A minibinder on the edge strand and neighbouring helix of PhnO

The surface this binder covers on PhnO, a protein from Enterobacteriaceae, consists of the N-terminal strand, a neighbouring helix and the short loop leading into that helix. The structures and binding outcomes here are all computed, with nothing measured at the bench.

The target sequence is MLCDIQRADITHSDVIYALVCELKQATFDRDAFDVGLAANLRDANYHLALAWLDGKPVGLISLHLQFHLHHANWIGEIQELVVMPDARSAGVGKGLLNWAQTVAQQHGAEMTELSTNVKRIDAHRFYRREGYEPSHVRFTKPL

The 70-residue starting binder is MEERRPPTEEDRREALEIARKIAEERGIPVIVIIDPEFGKKPIERPIFEDDGILMVYLPNKAILEELKKL

The predicted pose of the binder on its target:
Amino acid sequence: MLCDIQRADITHSDVIYALVCELKQATFDRDAFDVGLAANLRDANYHLALAWLDGKPVGLISLHLQFHLHHANWIGEIQELVVMPDARSAGVGKGLLNWAQTVAQQHGAEMTELSTNVKRIDAHRFYRREGYEPSHVRFTKPL
Amino acid sequence: MEERRPPTEEDRREALEIARKIAEERGIPVIVIIDPEFGKKPIERPIFEDDGILMVYLPNKAILEELKKL
Repeated sequence: MLCDIQRADITHSDVIYALVCELKQATFDRDAFDVGLAANLRDANYHLALAWLDGKPVGLISLHLQFHLHHANWIGEIQELVVMPDARSAGVGKGLLNWAQTVAQQHGAEMTELSTNVKRIDAHRFYRREGYEPSHVRFTKPL
Repeated sequence: MEERRPPTEEDRREALEIARKIAEERGIPVIVIIDPEFGKKPIERPIFEDDGILMVYLPNKAILEELKKL
């Protein structure tokens, strides 16, 4: 199997929208989504890539680079990582993470980080295999 | 030696065709990471195996020539 990973741009908006909808199991206001996506893609610290398995879009990763005062350094936060269920055995997730880690490394970031639902045991195994440590708890509050 | 210019669409297609043949011949997954932004700084290991997967970074045309030698 052959997977190729490429940096995304605004011409990929349909594919990006579909993959994020799959990640969240939800739909969004498309006009608002497109405005936000365009704004993100203009941000030099926002990075987005797509994975294609034998020409079919099967995955997406986003990376936000931010300076964190409590690290006194740049941190790369992975906000979205989705791999379609039928593509998981092909190494797509590893490829997407390698892309994001290389982006972060070349910008001098200290680390990458992400959050995942505590109930997703397969995701925890994957991230542990890829070198991530579950070191923090994320708290959320609706507004 | 090939120039370190960014890969064109034709370079991308050629790299993917070579990678597809390697995947078929060796029976292993191949991941090709195509991002010209990576050509701005050296990548120490642009081609390597990890966990039974062949990882290939294609930041410029020089790496395409390395891929052809596999």

The binder's first strand pairs with the target's through backbone hydrogen bonds to Met1, Cys3 and Ile5. Its second helix and other strands lie against the target helix that carries Lys94, Asn98, Trp99, Thr102, Val103 and Gln106. Every substitution is in the binder, and each mutant is built on the running best, initially the starting design.

With Arg20Phe, Ile34Asn and Phe38Asn, the binder likely ranks below the running best. Position 20 nearly loses target Leu2, position 34 keeps its backbone bond but leaves target Gln6, and Asn38 gives up the packing on target Trp99, Thr102 and Val103. Lost nonpolar contact is a plausible cost, though it cannot be assigned to one site.

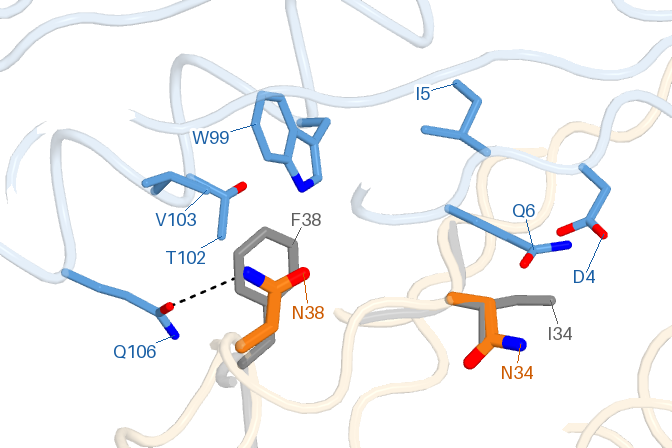
Phe38Asn and Ile34Asn near target Ile5, Gln6, Trp99 and Thr102, with old side chains gray, new ones orange and target residues blue. The close-ups each come from a single predicted structure, whose polar contacts are dashed; some don't hold up in repeat predictions, and the text doesn't count them.

The Ile31Gly, Val32Ala and Phe38Ile mutant is predicted to perform far worse than the running best. The strand's backbone bonds survive, and Ile38 still meets target Thr102 and Val103. Glycine, however, removes the side chain that rested on target Cys3, Ile5 and Gly91, and both strand substitutions favor β structure less, which may add to the damage.

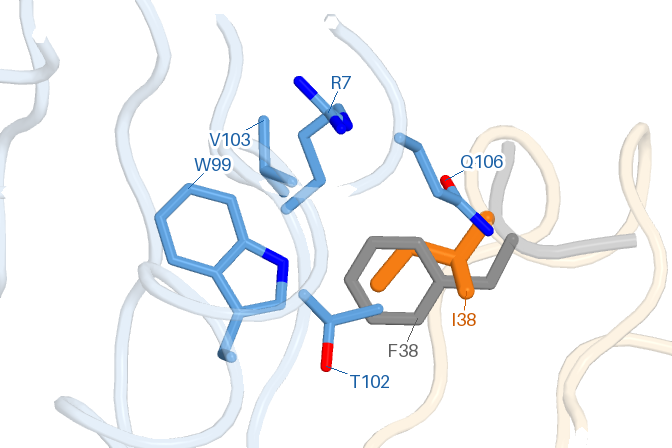
Phe38Ile beside target Trp99, Thr102, Val103 and Gln106.

Together, Glu37Tyr, Pro42Leu and Ile53Tyr are detrimental to predicted binding. Tyr37 reaches target His47 and Val103, and Tyr53 adds target Ala90 and Gly91, while Leu42 makes no lasting contact. Meanwhile binder Ile31 lifts off target Cys3 and Ile5, so the rings may gain their contacts at the expense of the existing fit.

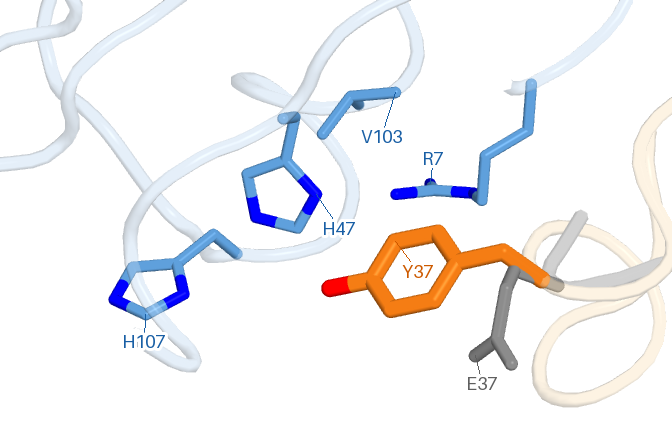
Glu37Tyr with target Arg7, His47, Val103 and His107.

Asp35Tyr hurts modelled binding severely. At the end of the binder's first strand, the aspartate forms a salt bridge with target Arg7 and a hydrogen bond with target Trp99. Tyrosine makes neither, and binder Phe38 also comes off the target helix, suggesting that the disruption spreads.

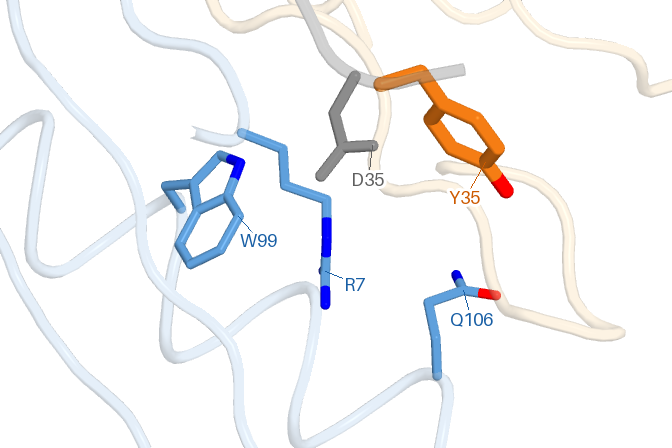
Asp35Tyr with target Arg7, Trp99 and Gln106.

In silico, the Leu16Tyr mutant's affinity declines relative to the running best. From the binder's first helix, tyrosine keeps leucine's packing on target Leu2 and Asp4 and adds hydrogen bonds to Asp4 and Gln6. The contacts alone do not explain the decline.

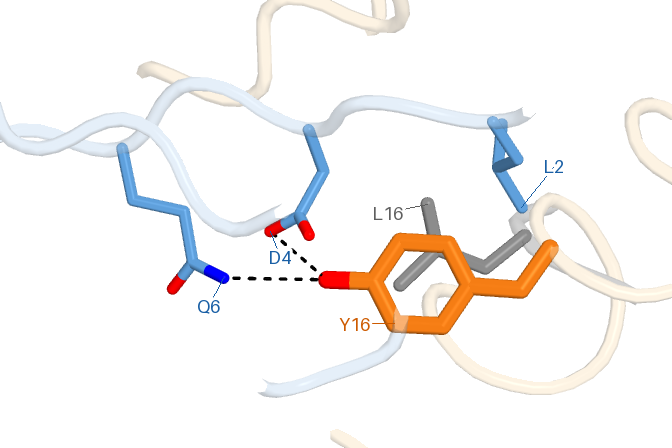
Leu16Tyr with target Leu2, Asp4 and Gln6.

Asp35Glu brings a decrease in predicted binding. The charge is conserved, yet the links to target Arg7 and Trp99 disappear, and binder Lys41 lets go of target Gln106. One extra methylene apparently carries the carboxylate past the spot where it can serve both partners.

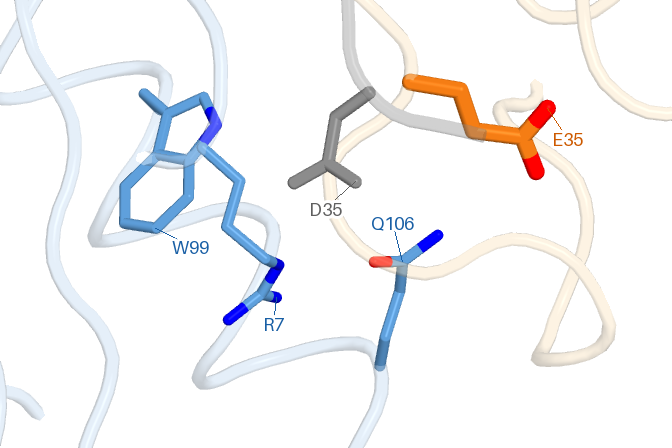
Asp35Glu with target Arg7, Trp99 and Gln106.

With Pro29Ile, the binder likely ranks alongside the running best. At the start of the first strand, isoleucine settles on target Ala90, which proline only grazes, and binder Ile28 gains a backbone bond to target Met1. Binder Ile31 loses target Cys3, perhaps offsetting this, and the starting design stays.

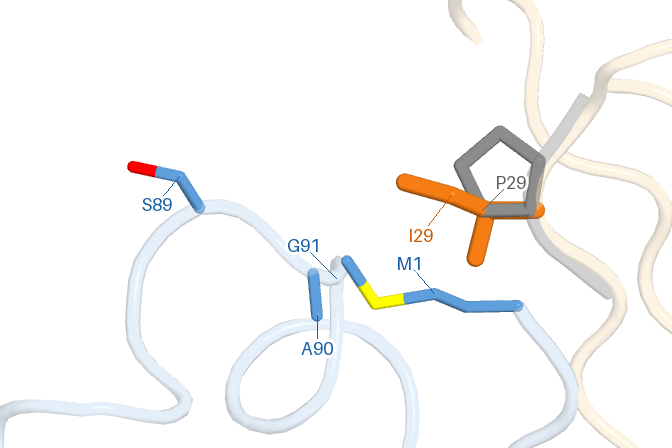
Pro29Ile with target Met1, Ser89, Ala90 and Gly91.

The Phe38Leu mutant is predicted to perform better than the running best. In the binder's second helix, leucine gives up target Trp99 but keeps Thr102 and Val103, and adds packing on Gln106 along with a backbone hydrogen bond to it. The earlier Asn38 and Ile38 mutants also make that bond, so leucine's nonpolar fit against the helix may matter more. This becomes the running best.

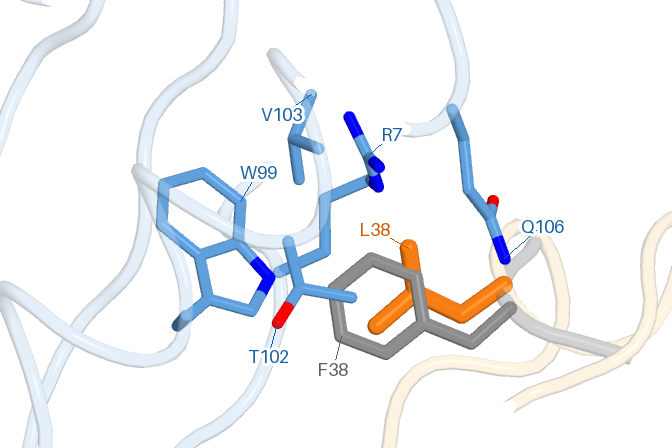
Phe38Leu with target Trp99, Thr102, Val103 and Gln106.

Met55Ile, Tyr57Phe and Pro59Ala are jointly beneficial for predicted binding. On the third strand, Ile55 extends methionine's contact with target Asn98 to Lys94. Phe57 still lies on target Asn98 and Thr102 without tyrosine's hydrogen bonds, and position 59 remains out of contact. Nonpolar packing seems sufficient here, though no single substitution can take the credit. All three are carried forward with Leu38 as the running best.

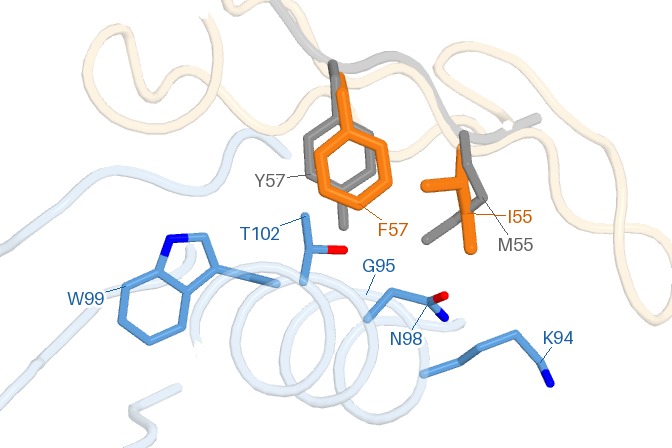
Tyr57Phe and Met55Ile against target Lys94, Asn98 and Thr102.

Ala19Ile, Ile33Ala and Asp35Asn together do heavy harm to modelled binding. Position 19 remains peripheral, but Ala33 no longer reaches target Trp99. Asn35 hydrogen-bonds to target Arg7, yet cannot form a salt bridge and also loses Trp99. The tryptophan is thus deprived of two partners, a likely part of the cost.

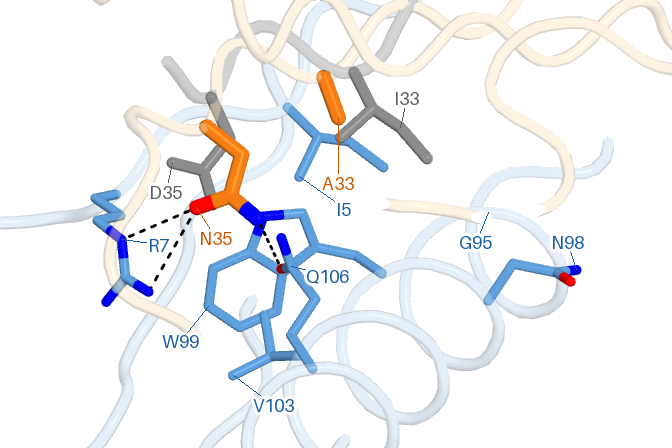
Asp35Asn and Ile33Ala near target Ile5, Arg7, Trp99 and Gln106.

For Val32Tyr, Asp51Glu and Ile55Val, computed affinity falls far below the running best. Tyr32 keeps the strand pairing and touches target Asp4. Glu51 gains a salt bridge to target Lys94 but approaches the like charge of target Glu130, and the shorter Val55 loses both Lys94 and Asn98. Repulsion and lost packing could each contribute.

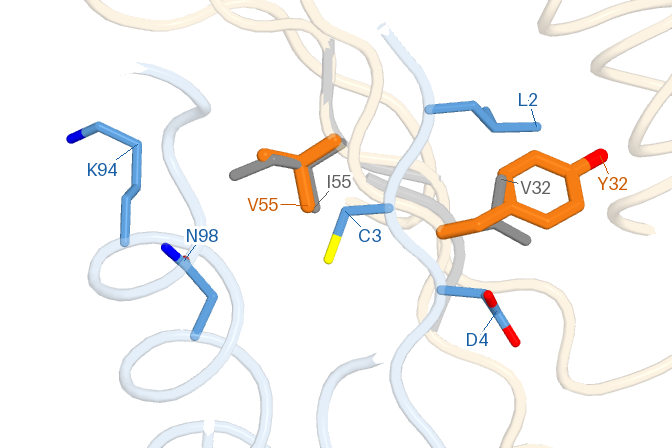
Val32Tyr and Ile55Val with target Cys3, Asp4, Lys94 and Asn98.

Ile28Thr, Leu38Glu and Phe57Trp produce a large drop in predicted binding. Position 28 only brushes target Met1 either way, and Trp57 trades target Asn98 for Trp99. Glu38 loses all of leucine's contacts, as one might expect of a charge facing a patch built around target Val103, though its share is not isolated.

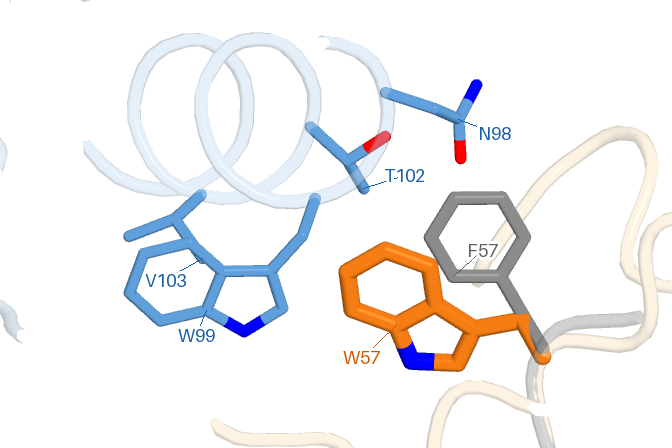
Phe57Trp with target Asn98, Trp99, Thr102 and Val103.

With Asp35Ser, the binder likely ranks far below the running best. Serine loses target Arg7 and hardly meets Trp99. Binder Glu37 takes up a salt bridge with Arg7 without rescuing the mutant. With the tyrosine and glutamate results, this suggests that both the charge and its exact placement matter.

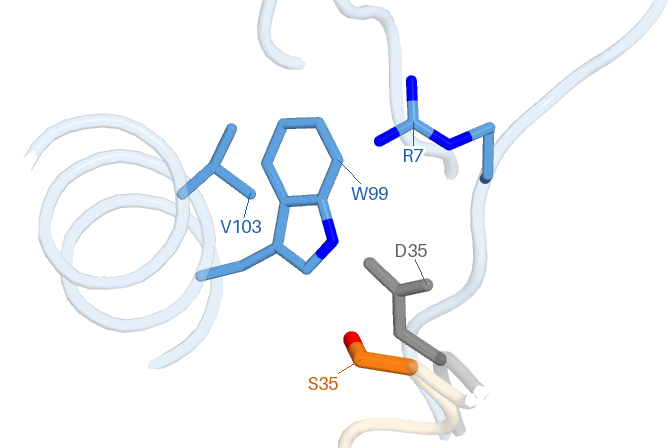
Asp35Ser with target Arg7, Trp99 and Val103.

The Ile34Val mutant is expected to perform worse than the running best. The backbone bond to target Ile5 remains, but with one carbon fewer the side chain no longer rests on target Gln6. The earlier Asn34 loses the same contact, which supports a role for it.

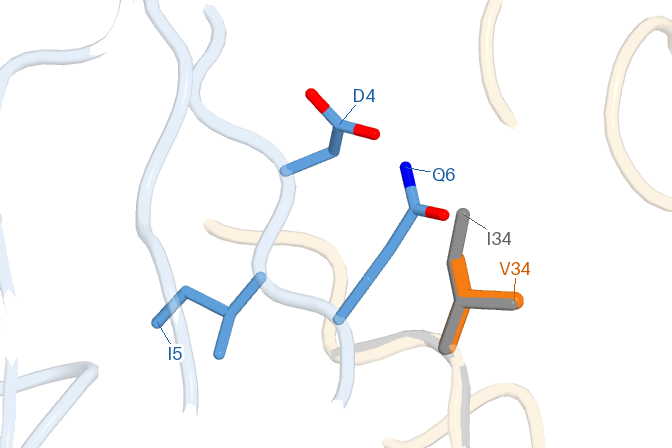
Ile34Val with target Asp4, Ile5 and Gln6.

Ile31Gln, Ile33Tyr and Ile34Tyr are strongly detrimental to predicted binding. Gln31 leaves target Ile5, while new hydrogen bonds join Gln31 to target Gly91, Tyr33 to target Gly95, and the Tyr34 backbone to target Arg7. These may not repay the cost of putting polar groups and bulk along a closely packed strand.

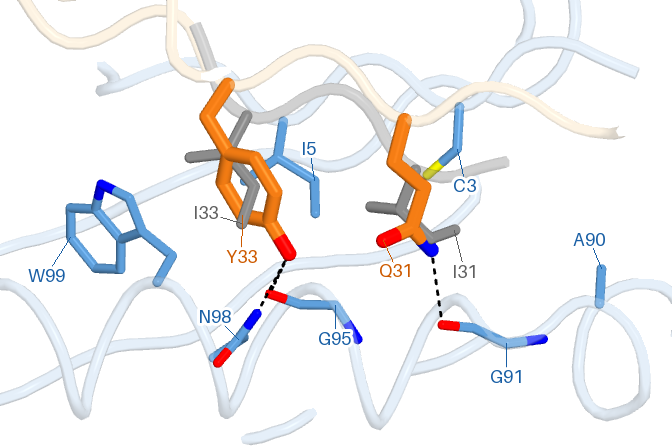
Ile33Tyr and Ile31Gln near target Cys3, Ile5, Gly91, Gly95 and Trp99.

Glu2Arg neither helps nor hurts modelled binding appreciably, and is not kept. Neither side chain holds a contact with the target, which probably explains why reversing a charge at the binder's N-terminus matters so little.

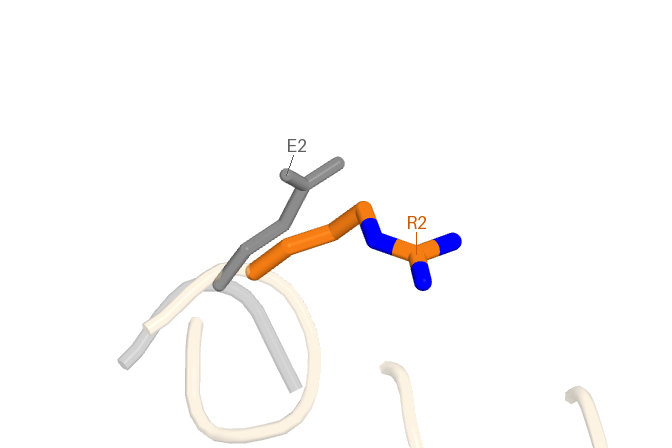
Glu2Arg, with no target residue near enough to draw.

In silico, the Ile53Ser mutant's affinity drops steeply from the running best. On the third strand, isoleucine covers target Gly91 and Lys94, whereas serine scarcely reaches the lysine. A new salt bridge from binder Glu49 to Lys94 does not compensate, suggesting that this spot needs a nonpolar cover.

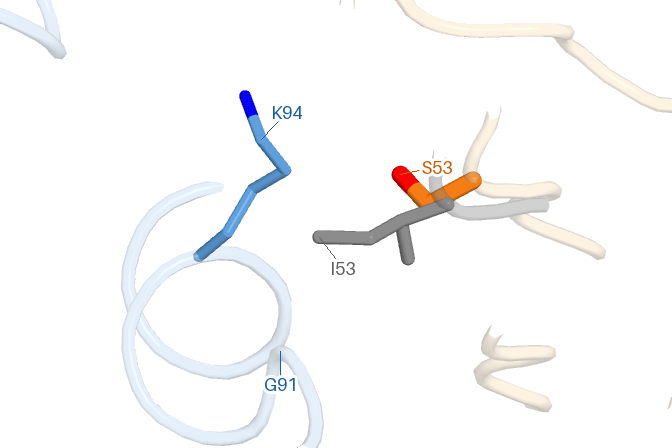
Ile53Ser with target Gly91 and Lys94.

The best design overall carries Phe38Leu, Met55Ile, Tyr57Phe and Pro59Ala. It is predicted to bind far better than the starting design, and its interface is modelled with confidence.

Its sequence is MEERRPPTEEDRREALEIARKIAEERGIPVIVIIDPELGKKPIERPIFEDDGILIVFLANKAILEELKKL

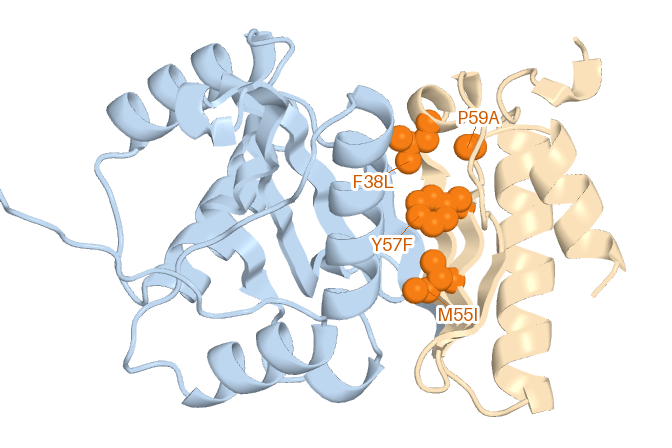
The final complex, with the target pale blue, the binder pale orange and side chains that differ from the start as orange spheres.

The predictions favor a binder that pairs Val30, Val32 and Ile34 with the target's N-terminal strand and keeps isoleucine at 31, 33 and 34, against target Cys3, Ile5, Trp99 and Gln6. They most clearly favor aspartate at 35, between target Arg7 and Trp99, where every replacement tried fares worse. Along the target helix they favor nonpolar side chains of fitting size: Leu38 on Thr102, Val103 and Gln106, Ile53 on Gly91 and Lys94, and, as part of a joint change, Ile55 and Phe57 across Lys94, Asn98 and Thr102. Leucine is preferred to tyrosine at binder position 16, while positions 2 and 29 tolerate the substitutions tried.

The predictions argue against trimming the packing residues, making them polar, or adding large rings for the sake of extra hydrogen bonds. New salt bridges, likewise, never make up for lost packing or a missing Asp35 in these models.